Designing a minibinder against a Sporothrix schenckii CENP-V/GFA protein

The target is the CENP-V/GFA domain-containing protein from Sporothrix schenckii.

Target sequence: MATLPPPAPPFRGRCQCGHIQYTLTARPRRVIQCHCTDCQRTGGSDYQIMAEYRVEDVVVEDPLSHWKIYTIREGTRSGQPKEKHFCGHCGCVLWTVAMKDRGELRLVRTSLVEGGLQLFPPTQVQFK

Starting binder sequence: MRTRQLSPDRSVATFENYEIEARVPGARALRIPAAARDEETQTIYVQVRYLDGDRPRVGEVVVDPREGRTATARLRKSGRTLTVTVRPLQ

Computed backbone of the complex, before any changes:
Amino acid sequence: MATLPPPAPPFRGRCQCGHIQYTLTARPRRVIQCHCTDCQRTGGSDYQIMAEYRVEDVVVEDPLSHWKIYTIREGTRSGQPKEKHFCGHCGCVLWTVAMKDRGELRLVRTSLVEGGLQLFPPTQVQFK
Amino acid sequence: MRTRQLSPDRSVATFENYEIEARVPGARALRIPAAARDEETQTIYVQVRYLDGDRPRVGEVVVDPREGRTATARLRKSGRTLTVTVRPLQ
């Protein structure tokens, strides 16, 4: 019993109030610990840990329509806008979408995924 | 968000002051479980779920209701086409 295999999808996440729930149907492409100013402000700490997914692997259920978007246009490293997707009821930020990727990727906050901090340790550190 | 299926590959939902209609030709069990409007750009993200054969799949497209109220995207895993139209409610 040296090591257990990595847990297989699906993985489940939700906002703090639980009105937005989502299912991750794949393993993340990579897991990023990001220290940029936007991530510091969004996460309220020195960094955020985010799992990178394609849109088709993030299945959203939002029956009360609480999914909201806030767009950051200034101060991005790429010069392109970034969108923070959040729950309008509880304020919880779910994922970031960078327009440099044409909206095809989701940087999903691992702290909101069940067991996510243990399941998805960072594989990359950015902007330290 | 109230969803009404019009046919296996076509559904409508009410979202804020809009009606959203989505179609994925050839799919089954198409639903519109989530949508979001960007307050600054007024664009609407629309996510759909559907069956591709027996495989559950997700599609998403962004629609600008002020420019052209219809958007189309090729869905990577199924190769199918998602078309979404948004219309203001009266």
């Amino acid at each position: 019993m040296a090591t257990l295999p990595p847990p297989a999808p699906p993985f489940r996440g939700r906002c703090q109030c639980g009105h937005i729930q989502y299912t991750l149907t794949a393993r993340p492409r990579r897991v990023i610990q990001c220290h940029c100013t936007d991530c510091q402000r969004t996460g309220g700490s020195d960094y955020q840990i985010m799992a990178e997914y394609r849109v088709e692997d993030v299945v959203v259920e939002d029956p009360l329509s609480h999914w909201k978007i806030y767009t950051i246009r200034e101060g991005t490293r790429s010069g392109q806008p970034k969108e923070k997707h959040f729950c309008g009821h509880c304020g919880c930020v779910l994922w970031t979408v960078a327009m440099k990727d044409r909206g095809e990727l989701r940087l999903v906050r691992t702290s909101l995924v069940e067991g996510g901090l243990q399941l998805f340790p960072p594989t990359q550190v950015q902007f330290k | 968000m109230r969803t009404r299926q019009l046919s296996p590959d076509r559904s409508v939902a009410t979202f804020e002051n809009y009606e959203i209609e989505a179609r994925v030709p050839g799919a089954r069990a198409l639903r519109i479980p989530a949508a979001a409007r960007d307050e600054e750009t007024q664009t609407i993200y629309v996510q759909v779920r559907y069956l591709d054969g027996d495989r559950p799949r997700v599609g998403e497209v962004v629609v600008d209701p002020r420019e052209g109220r219809t958007a189309t995207a090729r869905l990577r895993k199924s190769g199918r086409t998602l078309t979404v139209t948004v219309r203001p409610l009266q």

All structures and binding effects here are computed rather than measured, so they may be mistaken.

Problem 1. The starting binder is the first reference. On its strand 5, Q47 hydrogen bonds to the backbone of target V58 and V60 and rests against V60, while R49 lies on target V59 and forms a salt bridge with E61. What does Q47W/R49K do?

Solution. The calculation disfavors this candidate, so the reference stays. Neither new side chain can be placed reliably. Tryptophan is bulky and lacks glutamine's amide, which may matter, but the two substitutions cannot be judged separately.

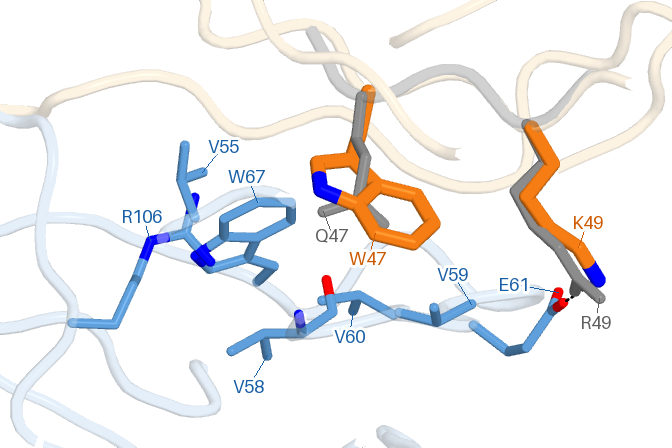
Q47W/R49K near target V58, V59, V60 and E61, with old side chains gray, new ones orange and target residues blue. In every panel, a dashed line is a polar contact in that particular model; the text goes by what most predictions agree on, which may be fewer bonds.

Problem 2. On binder strand 4, R31 forms a salt bridge with target E61, and P33 shares a backbone hydrogen bond with target D62. How does R31F/P33M fare?

Solution. The pair is predicted to be neutral and is not kept. F31 finds no lasting partner, and M33 only grazes target V60 and E61. Binder M1 moves its hydrogen bond from target P63 to S65, and binder E16 loses its salt bridge to target K68. The lost charge pairs may contribute little.

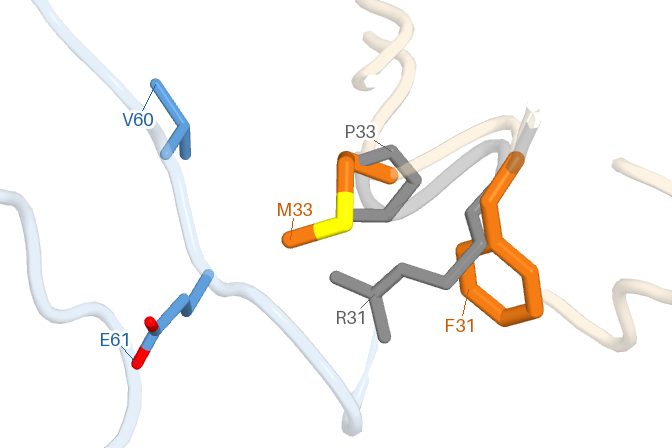
R31F/P33M with target V60 and E61.

Problem 3. E60, on binder strand 6, sits against target V55 and forms a salt bridge with target R106. What follows from E60N?

Solution. This substitution is predicted to stabilize the complex greatly, and the candidate becomes the reference. N60 keeps the V55 contact and gives up the salt bridge, so the contacts alone do not explain the gain. A short, neutral amide may be cheaper to shield from water beside a valine, and may better suit the acidic neighborhood of target E56.

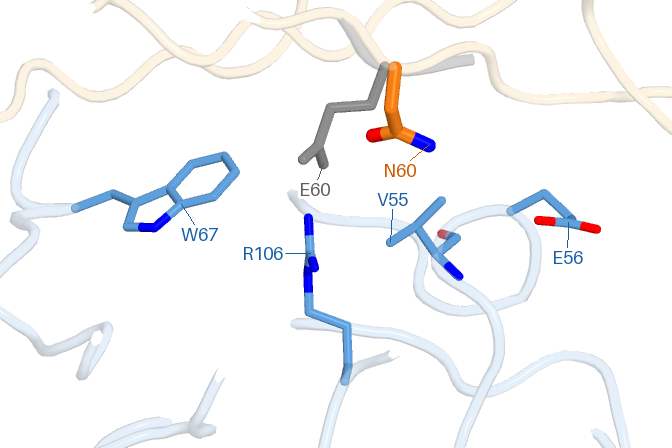
E60N with target V55, E56, W67 and R106.

Problem 4. Binder loop residue N17 has no consistent target contact, and R37 on strand 4 just brushes target I69. What is the effect of N17D/R37I?

Solution. The calculation favors the pair, and both are carried forward. D17 still has no partner, while I37 makes a backbone hydrogen bond with target I69. Binder E39 gains a salt bridge to target K68, and binder D38 is no longer close to the like charge of target E83. In exchange, target R73 loses binder E40 and lies near binder R66, and binder V58 leaves target E56. Closer strand pairing may explain the gain, though neither substitution can claim it alone.

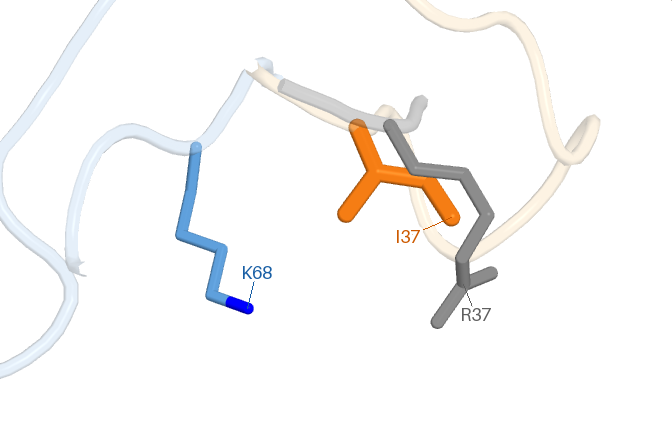
R37I beside target K68.

Problem 5. In this reference, P33 on binder strand 4 only skims target V60, E61 and D62. How does P33Q compare?

Solution. It is predicted to be beneficial and joins the reference. Q33 lies against target V59 and hydrogen bonds to the backbone of V60. Binder V58 regains target E56, binder Q47 stops packing against target V60, and binder M1 switches from target P63 to S65. The new contacts may help, as may replacing proline with a polar residue better suited to a strand.

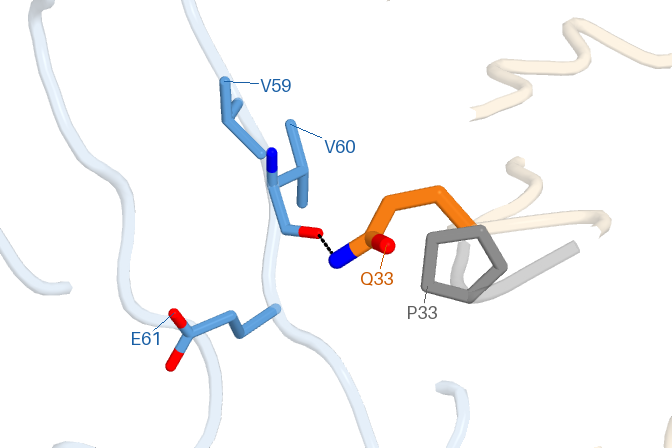
P33Q with target V59, V60 and E61.

Problem 6. Binder loop residue E16 forms a salt bridge with target K68. What happens when E16R reverses its charge?

Solution. The predicted effect is neutral, and E16 stays. R16 puts a positive charge near target K68 at no evident cost, perhaps because water screens these flexible side chains.

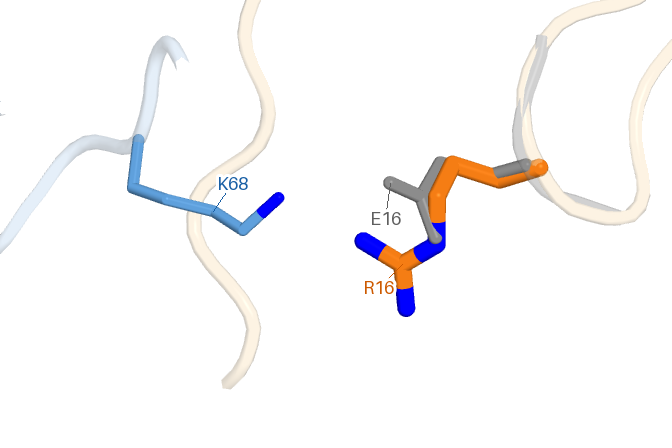
E16R beside target K68.

Problem 7. R66, in a binder loop, lies near another positive residue, target R73. What does R66K do?

Solution. The calculation has no real preference, so the reference holds. K66 has no persistent target contact, which suggests that the repulsion from R73 is weak to begin with.

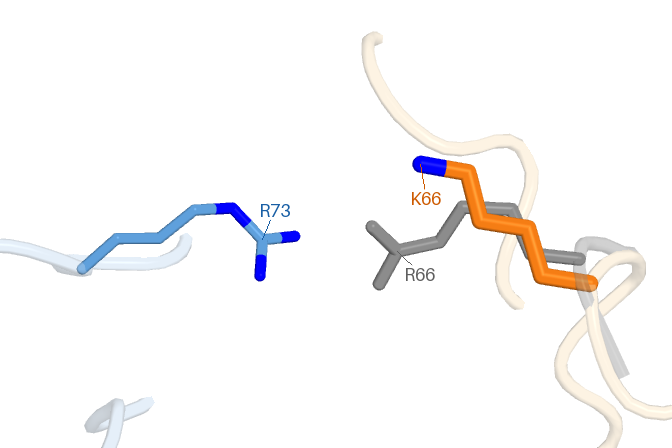
R66K with target R73.

Problem 8. V58 on binder strand 6 contacts target E56 and V59. Binder loop residue R76 lies against the like-charged target R54 and forms a salt bridge with E56. How does V58I/R76H fare?

Solution. This candidate is predicted to be neutral and is set aside. I58 touches the same residues as valine, while H76 loses the salt bridge and scarcely reaches R54. Lost attraction and relieved repulsion may cancel, although the pair hides each substitution's own effect.

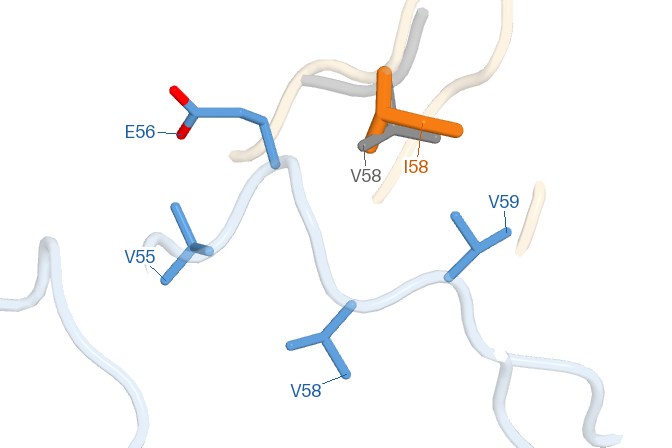
Binder V58I with target V55, E56, V58 and V59.

Problem 9. A36, on binder strand 4, rests on target W67 and I69. What comes of removing its methyl group with A36G?

Solution. The substitution is predicted to stabilize the complex and is kept. G36 itself hardly touches those residues, but binder I37 adds a backbone hydrogen bond with target W67, and binder E39 and Y45 settle against target K68 and I69, respectively. Hydrogen bonds from binder M1 to target S65 and binder Y45 to target R106 disappear. Losing the methyl probably lets the two strands draw closer.

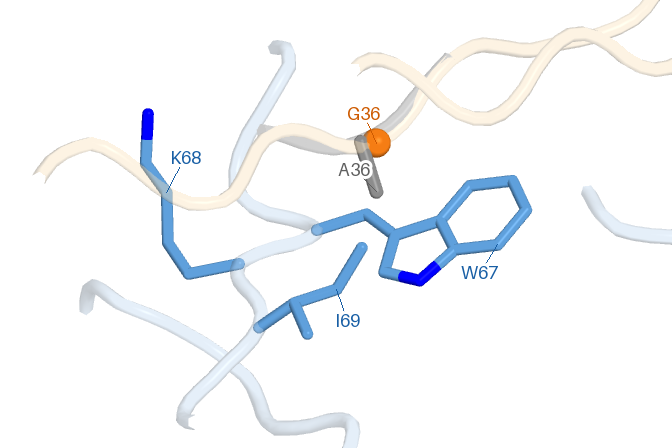
A36G with target W67, K68 and I69.

Problem 10. Q47 on binder strand 5 still hydrogen bonds to the backbone of target V58 and V60. What does Q47N, one methylene shorter, do?

Solution. It is predicted to destabilize the complex severely, and Q47 stays. N47 keeps the V60 bond and touches target W67, but loses the V58 bond. Binder Q33 also leaves target V59, while binder M1 and N60 gain hydrogen bonds to target S65 and R106, respectively. Glutamine's length seems necessary to bridge both backbone sites.

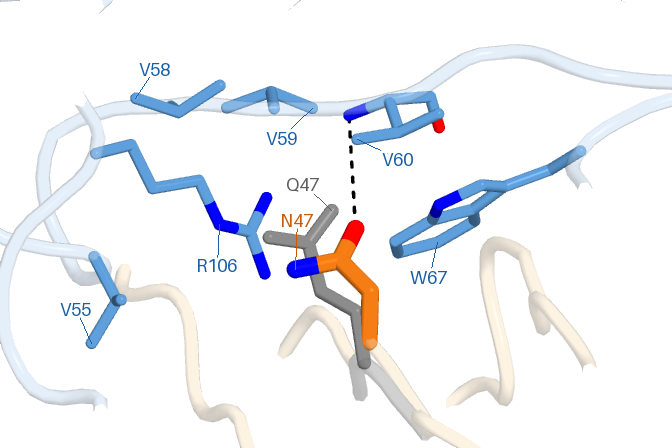
Q47N with target V58, V59, V60 and W67.

Problem 11. Binder loop residue R76 now merely sits near the like charge of target R54. How does R76K compare?

Solution. The calculation treats it as neutral, leaving the reference unchanged. K76 remains near R54, so the electrostatics are probably similar. Among other shifts, binder N60 and V62 engage target R106 and R102, while binder Q33 and E39 lose packing.

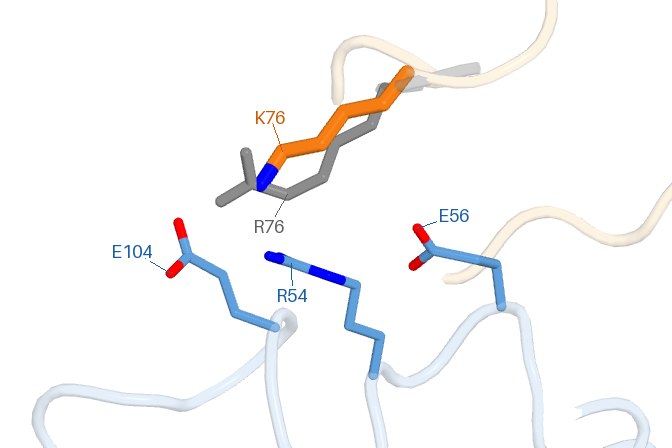
R76K with target R54, E56 and E104.

Problem 12. I37 on binder strand 4 shares backbone hydrogen bonds with target W67 and I69. What is the effect of I37F?

Solution. It is predicted to be neutral and is not adopted. F37 keeps both bonds, though binder E39 no longer packs against target K68. The exchange is probably tolerated because this position works through its main chain.

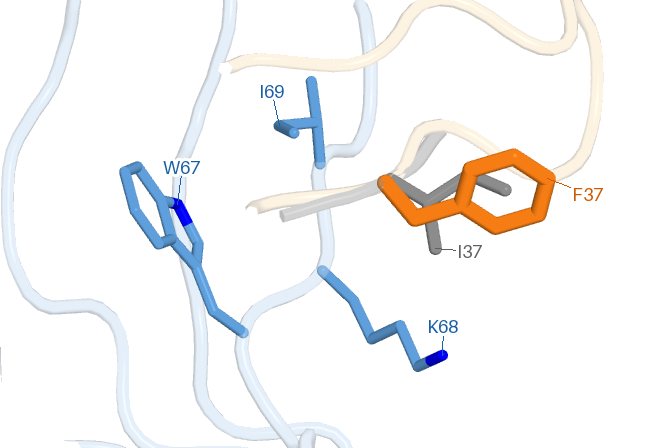
I37F with target W67, K68 and I69.

Problem 13. On binder strand 4, Q33 touches target V59 and hydrogen bonds to the V60 backbone, while A35 lightly contacts target D62 and W67. How does Q33K/A35Y fare?

Solution. The calculation neither favors nor disfavors it, so the reference stands. K33 keeps V59 but loses the hydrogen bond, and Y35 leans on target S65. Binder V62 and D64 pick up target R102, while binder E39 loses its packing against target K68. These gains and losses may balance.

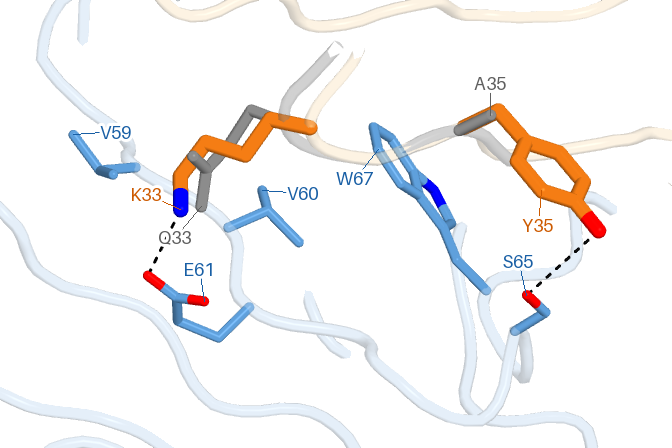
Q33K/A35Y with target V59, V60, S65 and W67.

Problem 14. Binder I37 pairs its backbone with target W67 and I69. What does I37W do?

Solution. This candidate is predicted to be deleterious and is dropped. Both backbone bonds survive, but binder E39 loses its packing and salt bridge with target K68, and binder D38 approaches the like-charged target E83. The large indole may disturb its neighbors, though no single contact is clearly responsible.

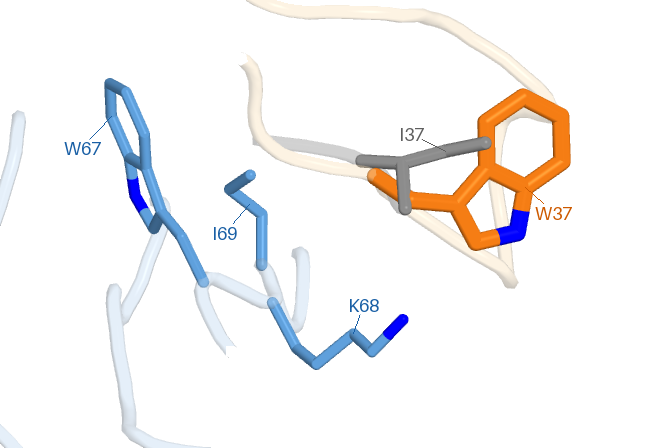
I37W with target W67, K68 and I69.

Problem 15. With binder I37 still bonded to target W67 and I69, what happens when I37R restores the starting residue?

Solution. The prediction is neutral, and I37 remains. R37 keeps both bonds. Binder E39 loses target K68 and binder Q33 loses target V59, while binder Y45 and V62 gain target R102. Isoleucine thus appears unnecessary for strand pairing in this reference, and the lost E39 salt bridge alone is unlikely to explain the tryptophan result.

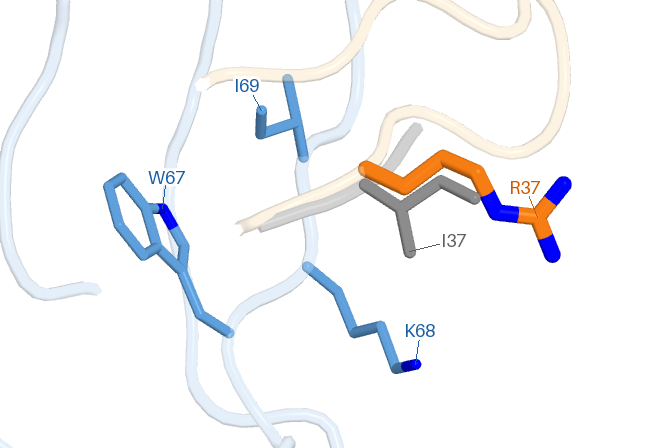
I37R with target W67, K68 and I69.

Problem 16. Binder loop residue R66 remains near target R73. What follows from removing its charge with R66Q?

Solution. Predicted stability is about the same, so R66 is retained. Q66 makes no lasting target contact, again suggesting that the neighboring positive charges cost little.

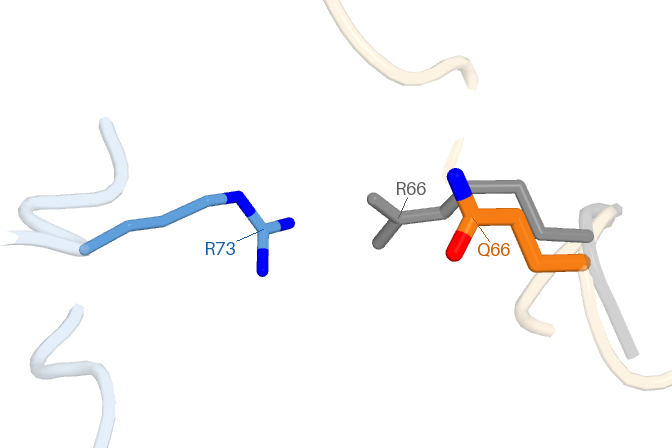
R66Q with target R73.

Problem 17. How does R66Y fare, replacing the same binder arginine near target R73 with an aromatic ring?

Solution. It too is predicted to be neutral and is not kept. Y66 finds no stable partner. Binder T43 and V62 reach target R102, while binder Q33 and E39 lose packing. Position 66 appears to be peripheral.

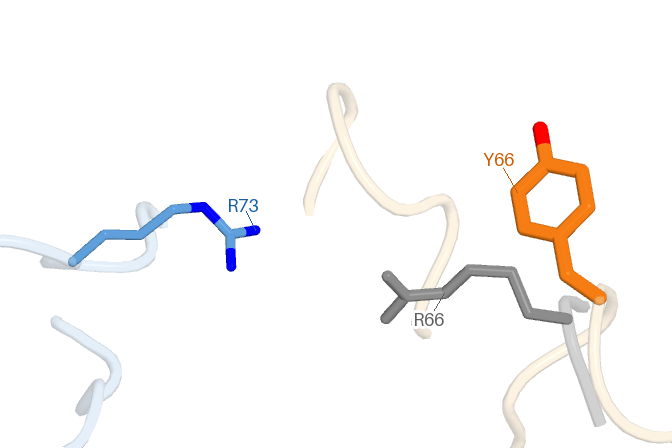
R66Y with target R73.

Problem 18. D38 on binder strand 4 lies against target I69 and hydrogen bonds to target T71. What does D38F do?

Solution. The calculation strongly disfavors it, and D38 stays. F38 contacts target I69 and E83 but cannot make the T71 bond. Binder Y45 loses its hydrogen bond to E83, and binder E16 and E39 lose their salt bridges to target K68. New contacts from E39 to target I69 and F86, and from Y45 to target R106, do not compensate. The ring probably disrupts a polar network that accommodates the smaller aspartate.

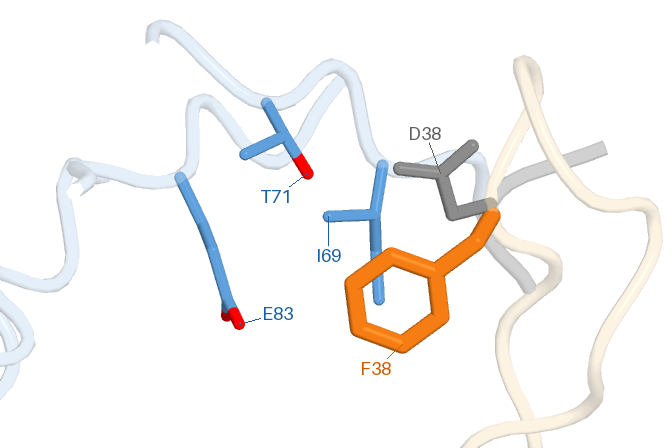
D38F with target I69, T71 and E83.

The best design overall carries N17D/P33Q/A36G/R37I/E60N. It is predicted to form a much more stable complex than the starting binder, and its interface is modelled with confidence.

Final binder sequence: MRTRQLSPDRSVATFEDYEIEARVPGARALRIQAAGIDEETQTIYVQVRYLDGDRPRVGNVVVDPREGRTATARLRKSGRTLTVTVRPLQ

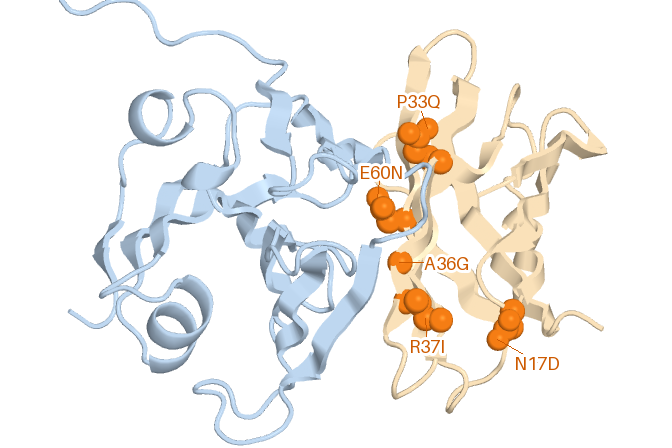
The whole final complex, with the target pale blue, the binder pale orange and side chains that differ from the start as orange spheres.

The predictions favor a binder that satisfies this target's exposed backbone. Binder position 37 pairs with target W67 and I69, apparently helped by glycine at 36, and accepts isoleucine, phenylalanine or arginine. Binder Q47 supplies an amide long enough to reach the backbone of both target V58 and V60. Glutamine is favored over proline at binder position 33, and asparagine strongly over glutamate at 60, where in the final model it touches target V55 and hydrogen bonds to its backbone.

The favored design also keeps the small, polar D38 against target I69 and T71. Binder A34 rests on target V60 and W67, and the aromatic Y45 spans target W67, I69, E83 and H85, although no candidate tests either position. The calculation is largely indifferent to the charge changes tried at binder loop positions 16, 66 and 76. What it advises against is shortening Q47, placing tryptophan at 37, combining Q47W with R49K, or trading D38 for a hydrophobic ring.